Redesigning a nanobody against a bacterial DUF721 protein

The target is a bacterial protein containing a DUF721 domain, and the sequence shown may be just one domain of it.

Target sequence: MRSLRELLERAAPPGVLEAARVLQAWEKVAGEDGLRADAEYRSGRLVLSASTSADAQELALRSESLRRRVNQHLGAEVVRELRVRSGTAR

The binder is a nanobody, a single antibody domain with three variable loops, CDR1 to CDR3.

Starting binder: QVQLVESGGGSVQAGGSLRLSCAASGVTSSIFNMGWFRQAPGKQREFVAAILWSDGSPYYADSVKGRFTITRDNAKNTMYLQMDSLKPEDTAVYYCNALILDRGGSLFQYWGQGTQVTVSS

Folding the sequences together gives this model.
């Protein structure tokens, strides 16, 4: 049986590997804090989507800490910006 | 917009079986993978299983290997988790997760609302 990390490393197309690694690192950080948010990543920018304004404010207050912890799991400064929004804007 | 809807949760005695489903709707891009995570009270959320959408390759956490089977129906954008030989330790809320790649090069992660699985001894 294969781990989730092995899935991402083996199966991701070249153009999506960084994004997949970022989202997996986010999942580890989120799991440590008991957080759940939909997420989007592209080119250094991680966007978290919270279901309520209160949840969005809580995440925004933590945003720099969350960004640093995500990068710590990645071993490099990959996420340069972490944004939080509320609602389902897409 | 993408929505993930879990079903199939419930209560069962140890040694029993349950089958979870997660249907993805509103998908206009490519599903990269789908998977299951679970969270028991007082514990961190943990990975359970994932399936690569392109070829159906499964991936499992060590704690469920040999007891759980993940599959997918590509035509219905639905994945399934067959859970056999259930143990009280499997009691948790199970969450559907999807990674979806859009044509603009963004990778999106979505979560379902969760379905409760309770295994009593």
């Amino acid at each position: 049986m294969r781990s989730l990390r092995e899935l991402l490393e083996r199966a991701a197309p070249p153009g999506v590997l960084e994004a997949a690694r970022v989202l997996q690192a986010w999942e580890k950080v989120a799991g440590e804090d008991g957080l759940r948010a939909d997420a989007e990543y592209r080119s250094g920018r991680l966007v978290l989507s919270a279901s309520t304004s209160a949840d969005a404010q809580e995440l925004a207050l933590r945003s720099e800490s969350l960004r640093r912890r995500v990068n710590q799991h990645l071993g490099a400064e990959v996420v340069r910006e972490l944004r939080v929004r509320s609602g389902t804007a897409r | 917009q993408v929505q993930l809807v879990e079903s199939g949760g419930g209560s069962v005695q140890a040694g029993g079986s349950l089958r979870l489903s997660c249907a993805a709707s509103g998908v206009t891009s490519s599903i990269f993978n789908m998977g299951w995570f679970r969270q028991a009270p007082g514990k961190q959320r943990e990975f359970v299983a994932a399936i690569l959408w392109s070829d159906g390759s499964p991936y499992y956490a060590d704690s469920v290997k040999g007891r759980f089977t993940i599959t997918r129906d590509n035509a219905k954008n639905t994945m399934y988790l067959q859970m056999d030989s259930l143990k009280p330790e499997d009691t948790a809320v199970y969450y559907c997760n999807a990674l979806i790649l859009d044509r603009g090069g963004s990778l999106f992660q979505y979560w379902g609302q969760g379905t409760q699985v309770t295994v009593s001894s």

The site spans helices carrying target L4, L7, L8, A11, V16, A19, A20, L23 and E27, a strand running from A39 to R42, and nearby loops. Residues are numbered sequentially along each chain, without an antibody numbering scheme. Every structure and every effect on binding described here comes from computation, not experiment. Each trial mutates the best binder so far, called the reference.

1. In CDR3, binder L107 lies against target A19, A20 and L23 and forms a backbone hydrogen bond with Y41, while binder F108 touches target E40 and R90. How does L107F/F108Y affect the bound state? It is predicted to be greatly destabilised, so the starting binder remains the reference. No reliable pose emerges. A ring may fit poorly at 107, but the two mutations cannot be judged separately.

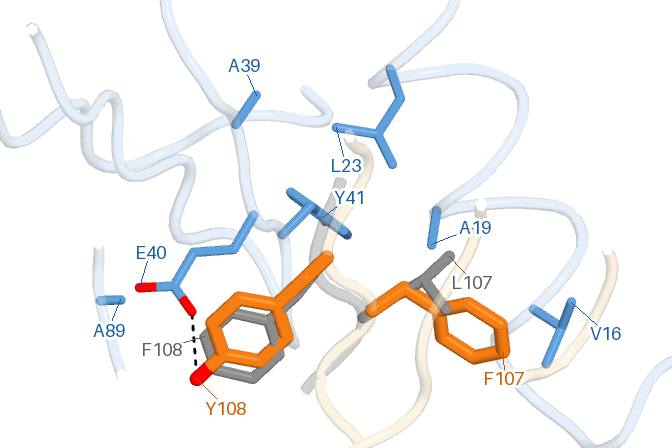
L107F/F108Y near target L23, E40 and Y41, with old side chains in gray, new ones in orange and target residues in blue. Here and below, any dashes link polar atoms that lie close in one sampled model; the text goes by what most predictions agree on, which may be fewer bonds.

2. Binder Q109, also in CDR3, rests on target L23 and pairs its backbone with A39. Does Q109L bind more tightly or more loosely? Much more tightly, the prediction says, and it becomes the reference. Leucine keeps both contacts, while binder L99 now reaches target L23 and binder Y59 reaches target L4. Replacing a polar amide with a hydrocarbon side chain probably completes a hydrophobic cluster around L23.

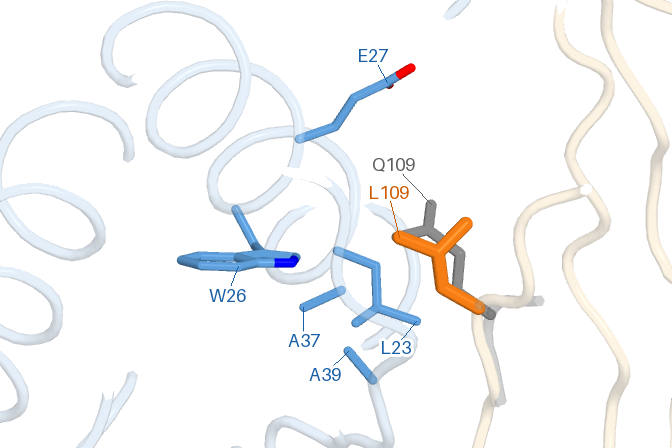
Q109L beside target L23, W26, E27 and A39.

3. Binder S106 hydrogen-bonds to target E40, and binder F108 covers E40, A89 and R90. Is S106R/F108L worth making? Probably not: predicted binding falls steeply, and the reference stands. The arginine forms a salt bridge with target E40 and touches R42, but the leucine reaches only E40, and binder Y110 loses its hydrogen bond to the backbone of target R90. A new salt bridge does not guarantee a better interface.

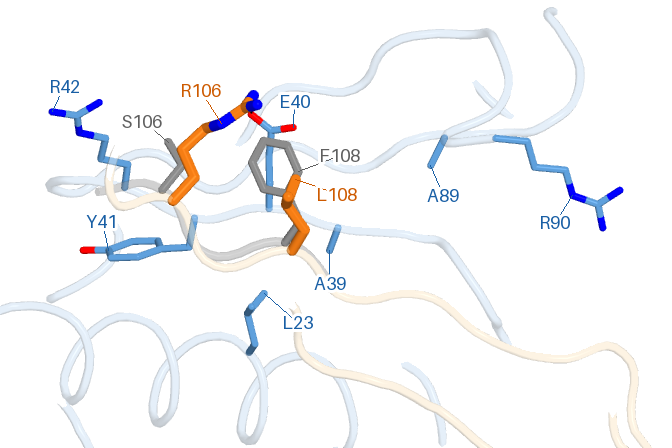
S106R/F108L near target E40, R42 and R90.

4. Binder S29 in CDR1 has no lasting contact, Y59 in CDR2 lies along target R2, S3 and L4 and hydrogen-bonds to R2's backbone, and F108 still covers target E40, A89 and R90. What would you expect from S29F/Y59G/F108H? Expect stronger binding, and all three mutations enter the reference. F29 makes no steady contact either, G59 only grazes target R2 and L7, and H108 touches just E40. Binder Y110 also loses contacts, and binder D102 sits near the similarly charged target E40. These changes do not explain the gain.

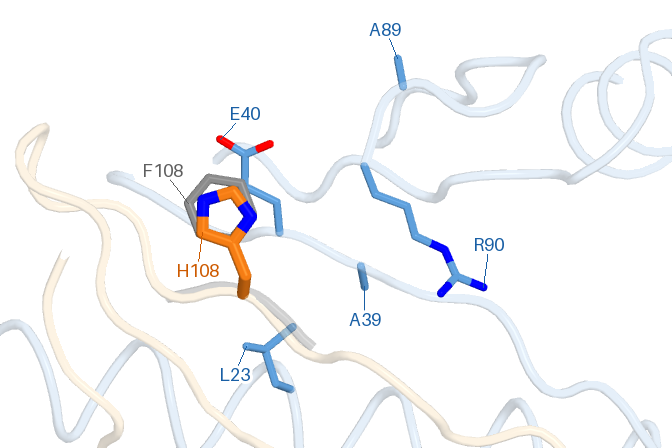
F108H near target E40, A89 and R90.

5. Binder S57 in CDR2 brushes target L7 and R10, and L109 rests on target L23. What does S57L/L109V do to the bound state? The model destabilises it severely and finds no dependable pose, so neither mutation is kept. Valine is shorter than leucine and may fill the space beside L23 poorly, though S57L could also be responsible.

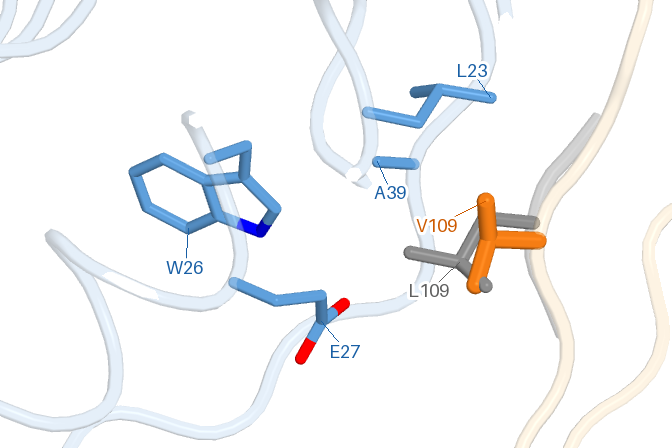
L109V beside target L23, W26 and E27.

6. Binder L52 in CDR2 touches target L7, and L109 has its place on target L23. Is the hold tighter or looser with L52D/L109Q? Looser, by prediction, and the reference stays. The aspartate trades L7 for salt bridges with target R2 and R10, and glutamine still touches L23. Binder R45 loses a hydrogen bond to target E27's backbone, and binder S106 loses its bond to target E40. Undoing the favorable mutation of trial 2 plausibly accounts for some of the decline.

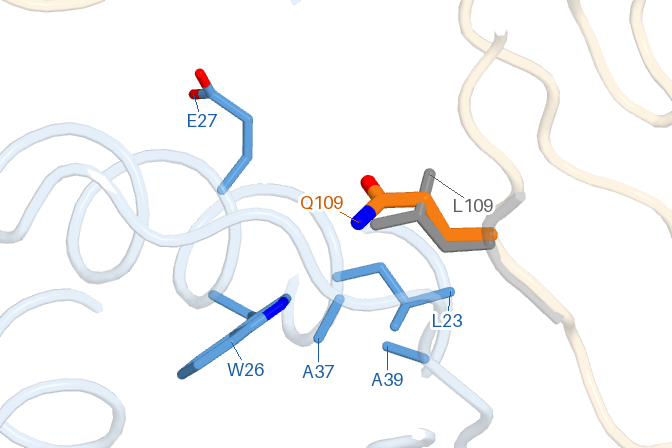
L109Q beside target L23, E27 and A39.

7. Binder S106 hydrogen-bonds to target E40, and L107 sits against target A19, A20 and L23. Would S106E/L107F pay off? Probably not, since a large drop in binding is predicted, and both are set aside. The complex cannot be modelled with confidence. An acid next to E40 and a ring against the helix are both possible causes.

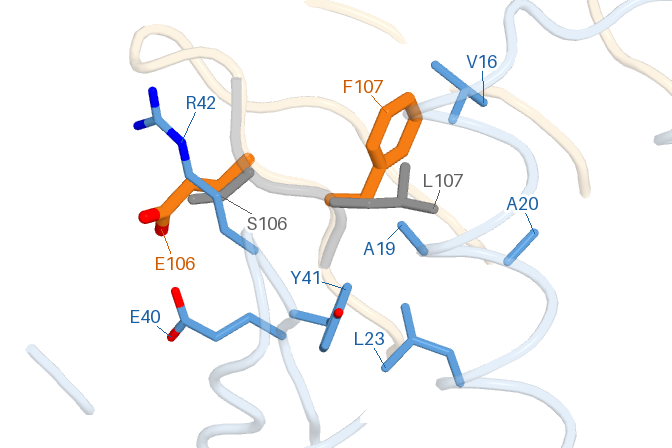
S106E/L107F near target A19, L23, E40 and R42.

8. Binder G59 scarcely reaches target R2 and L7, while L109 leans on target L23. What should G59Y/L109Q bring, given that it restores two starting residues? Expect much weaker binding, leaving the reference in place. Tyrosine contacts target R2 and L7 and hydrogen-bonds to R10, and glutamine touches L23 and A39. The same two hydrogen bonds disappear as in trial 6, as does binder W111's contact with target R36. The shared return to glutamine is a likely contributor.

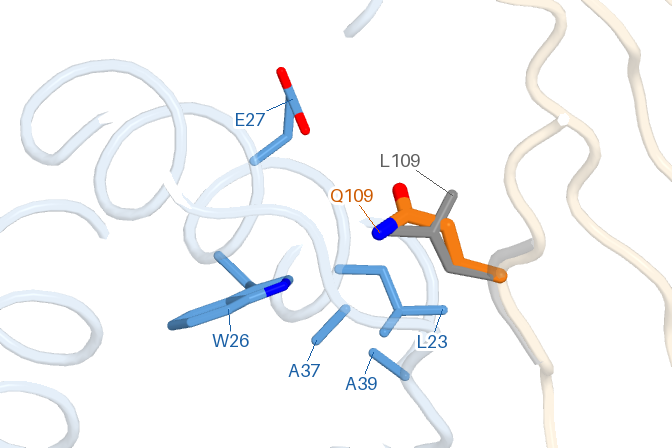
L109Q with target L23, W26, A37 and A39.

9. Binder G105 in CDR3 just grazes target R42, and L107 nestles against target A19, A20 and L23. How does the bound state respond to G105D/L107Y? It is computed to be far less stable, and the pair is dropped. With no trustworthy pose, there is no evidence that the aspartate pairs with R42. Tyrosine may be unsuitable at 107, or the loop may need glycine's flexibility.

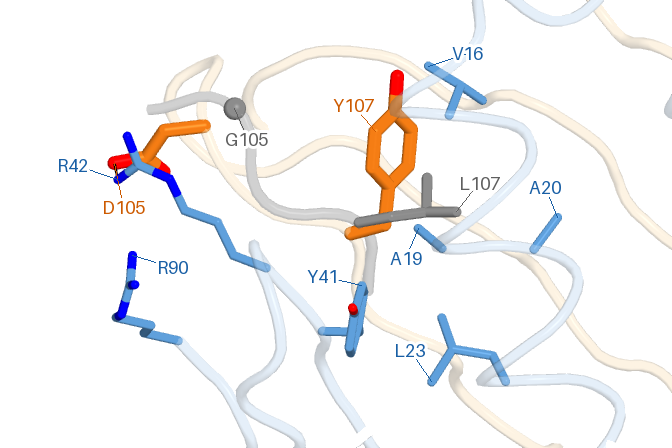
G105D/L107Y near target A19, L23 and R42.

10. Binder L107 contacts target A19, A20 and L23, with its backbone bonded to Y41. Does L107I alone tighten or loosen binding? It loosens predicted binding greatly, so leucine stays. Isoleucine retains A19, L23 and the backbone bond, but touches V16 in place of A20. The two side chains are equal in size and similarly hydrophobic, so shape probably matters: isoleucine branches closer to the backbone.

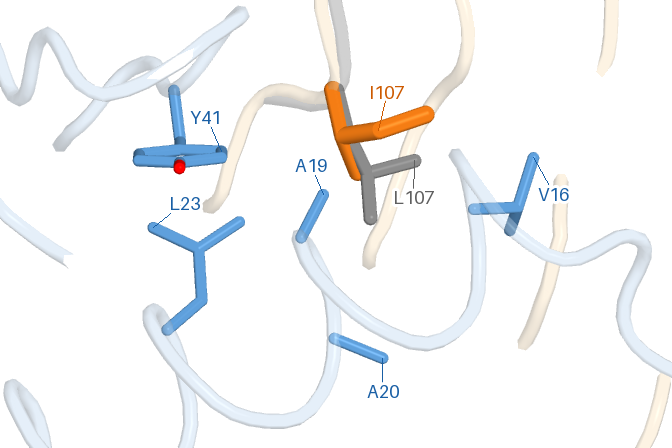
L107I among target V16, A19, A20, L23 and Y41.

11. Binder G104 in CDR3 hydrogen-bonds through its backbone to target R42, while L107 and L109 both touch target L23. Is G104Q/L107Y/L109K a good trade? Probably not; modelled binding is far weaker, and none is retained. The variant has no well-defined placement on the target. It disturbs both leucines around L23 and removes a glycine, so several causes are possible.

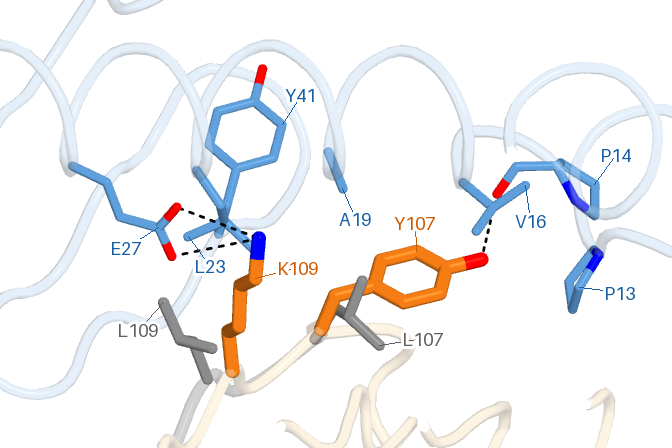
L107Y/L109K near target V16, A19, L23 and E27.

12. Binder S106 offers its small hydroxyl group to target E40. What would you expect from S106E by itself? Expect a large loss of binding, so serine remains. The glutamate touches target R42 but also places its negative charge near E40. Repulsion is a likely cause, and a new hydrogen bond from binder H108 to E40 does not compensate. Since arginine also fared badly here, albeit with another mutation, length may matter too.

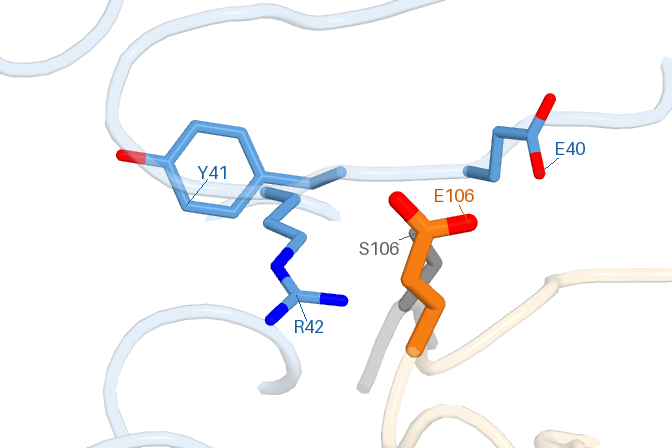
S106E beside target E40, Y41 and R42.

13. Binder G105 is barely within reach of target R42, and L107 meets target A19, A20 and L23. What is the impact of G105K/L107F on the bound state? Strong destabilisation is predicted, and the reference is unchanged. Phenylalanine keeps leucine's contacts and adds target V16. Lysine brings a positive charge up against target R42, and binder G104 loses its hydrogen bond to that arginine. Repulsion may contribute, although every variant with F107 has fared poorly.

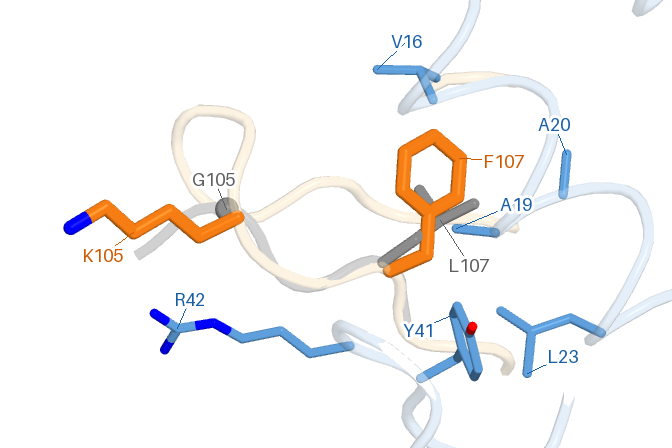
G105K/L107F near target V16, L23 and R42.

14. Binder N33 in CDR1 makes only glancing contact with target L4 and L8, and L52 touches target L7. Does N33V/L52I bind more or less tightly than the reference? More tightly in the model, and both mutations are carried forward. Valine settles on target L8, isoleucine spans L7 and A11, and binder L107 now also reaches target V16. Better hydrophobic packing along the first helix is the likely reason, though neither mutation can take the credit alone.

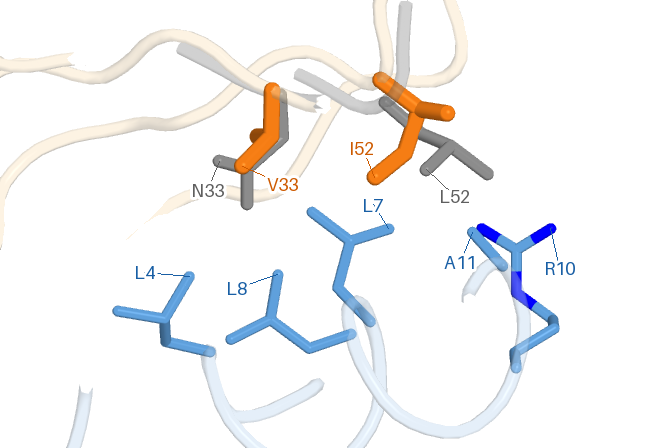
N33V/L52I against target L7, L8 and A11.

15. Binder Y110 in CDR3 lies against target D38. Is Y110W worthwhile? Not for binding, which is predicted to stay about the same, so tyrosine is kept. Tryptophan also lies against D38 and finds no new partner. Either ring apparently serves here.

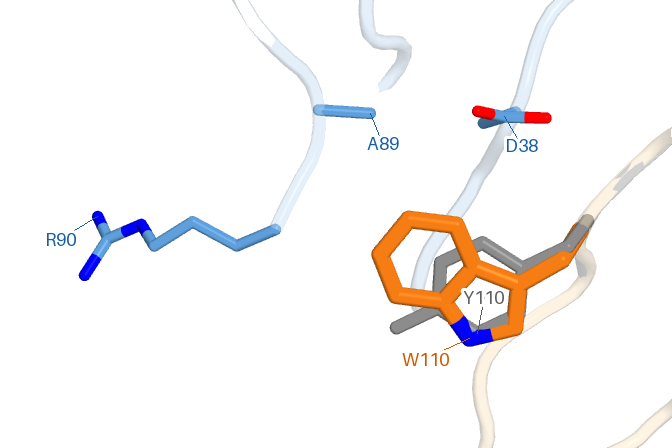
Y110W near target D38, A89 and R90.

16. Binder F32 in CDR1 spreads over target L8, A11, A12, P13 and V16, and I52 touches target L7 and A11. What follows from F32R/I52L? Expect weaker binding, and neither mutation is adopted. Arginine hydrogen-bonds to target A11's backbone but rests only on P13. Leucine touches target R10 and A11, and binder D55 gains a salt bridge with R10. The new polar contacts probably fail to repay the lost hydrophobic coverage.

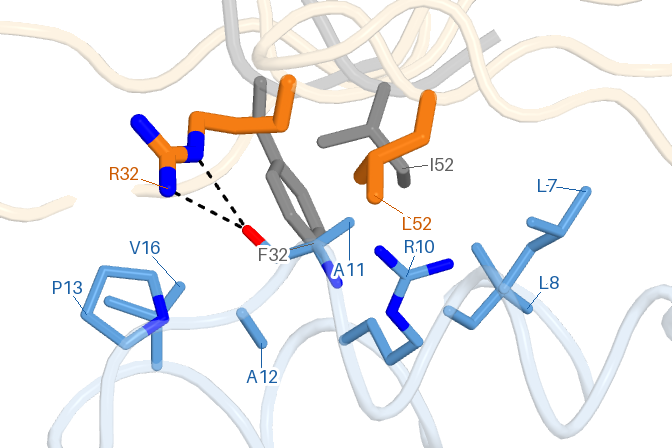
F32R/I52L near target L7, L8, A11 and P13.

17. Binder L109 sits on target L23, and Y110 on target D38. Where does L109R/Y110D leave the bound state? Much less stable, according to the prediction, so the reference holds. Arginine keeps the backbone bond to target A39 but leaves L23. Aspartate forms a salt bridge with target R90 yet lies near the negative D38, and binder W111 and G112 lose contact with target R36. Lost packing and charge repulsion may both play a part.

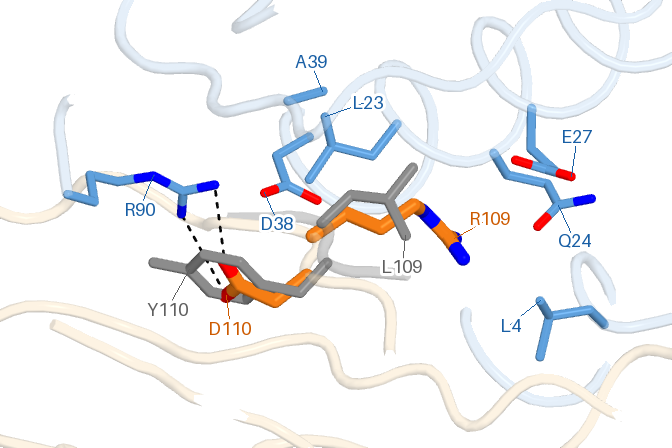
L109R/Y110D near target L23, D38 and R90.

18. Binder I52 contacts target L7 and A11, G104 hydrogen-bonds to target R42, and S106 now rests against R42. Will I52E/G104Y/S106Y hold on more tightly or more loosely? Far more loosely, the computation suggests, and all three are discarded. The binding arrangement is too uncertain to read. A charge facing the hydrophobic helix or two large rings in place of small loop residues could be responsible.

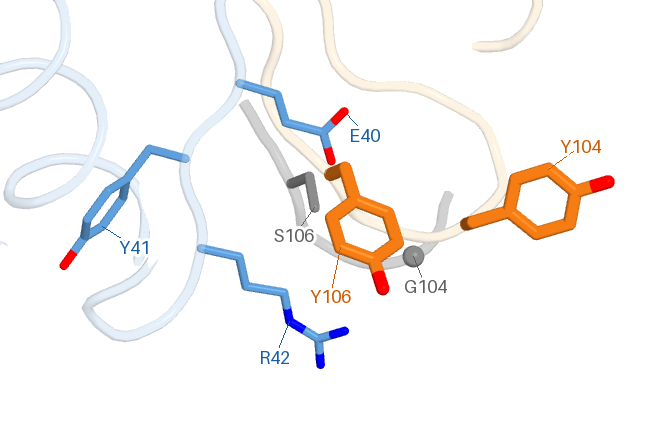
G104Y/S106Y near target E40, Y41 and R42, with the variant laid onto the earlier design's pose.

19. Binder S57 skims target L7 and R10, L101 in CDR3 touches target V16, and Y110 touches target D38. Is S57R/L101Y/Y110W worth it? Probably not: a sharp fall in binding is predicted, and the reference stays. Arginine makes only faint contacts, tyrosine meets target P13 and V16, and tryptophan meets D38 and R90. Binder F32 loses target V16, and binder Y95 loses a hydrogen bond to target R36. Y110W was neutral alone, so suspicion falls on the others, perhaps with Y101 crowding F32.

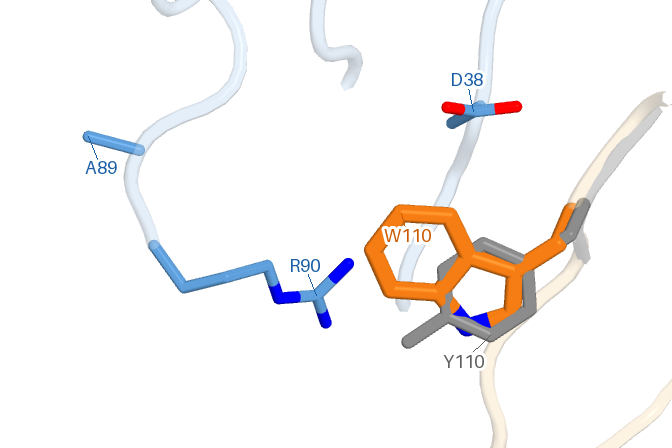
Y110W alongside target D38 and R90.

The best design overall is the one from trial 14, carrying S29F/N33V/L52I/Y59G/F108H/Q109L. Its interface is modelled with confidence, and it is predicted to bind far better than the starting binder.

Final binder: QVQLVESGGGSVQAGGSLRLSCAASGVTFSIFVMGWFRQAPGKQREFVAAIIWSDGSPGYADSVKGRFTITRDNAKNTMYLQMDSLKPEDTAVYYCNALILDRGGSLHLYWGQGTQVTVSS

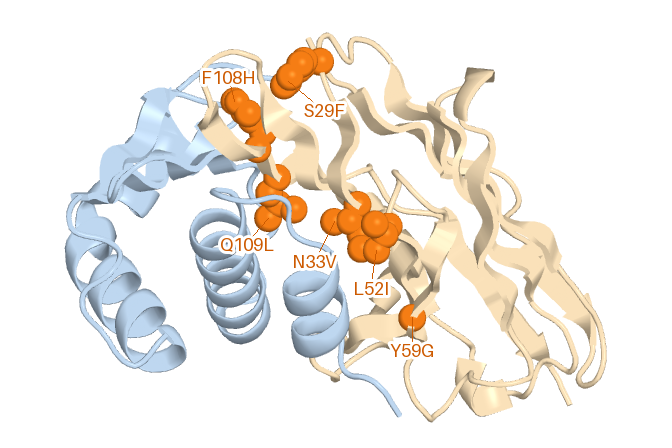
The whole final complex, with the target in pale blue, the binder in pale orange and side chains that differ from the start as orange spheres.

What does this target want from a binder? The predictions favor a CDR3 whose backbone pairs with target A39 and Y41 while leucines at binder 107 and 109 pack around target L23. These have the clearest support, since leucine outperforms isoleucine at 107 and glutamine at 109 in single mutations. Along target L7 to V16, the predictions favor hydrophobic side chains, namely binder F32, V33, I52 and L101, although that evidence comes from combined mutations. Binder 104 to 106 appear best kept small beside target E40 and R42, and position 110 accepts tyrosine or tryptophan. Binder framework residues R45 and W111 complete the modelled interface around target E27, R36 and D38.

The predictions argue against an acid at binder 106, and, less directly, against rings at 107 and charges at 32, 52 or 109. Above all, they discourage trading hydrophobic packing for salt bridges: every variant that gains one is predicted to bind more weakly than its reference.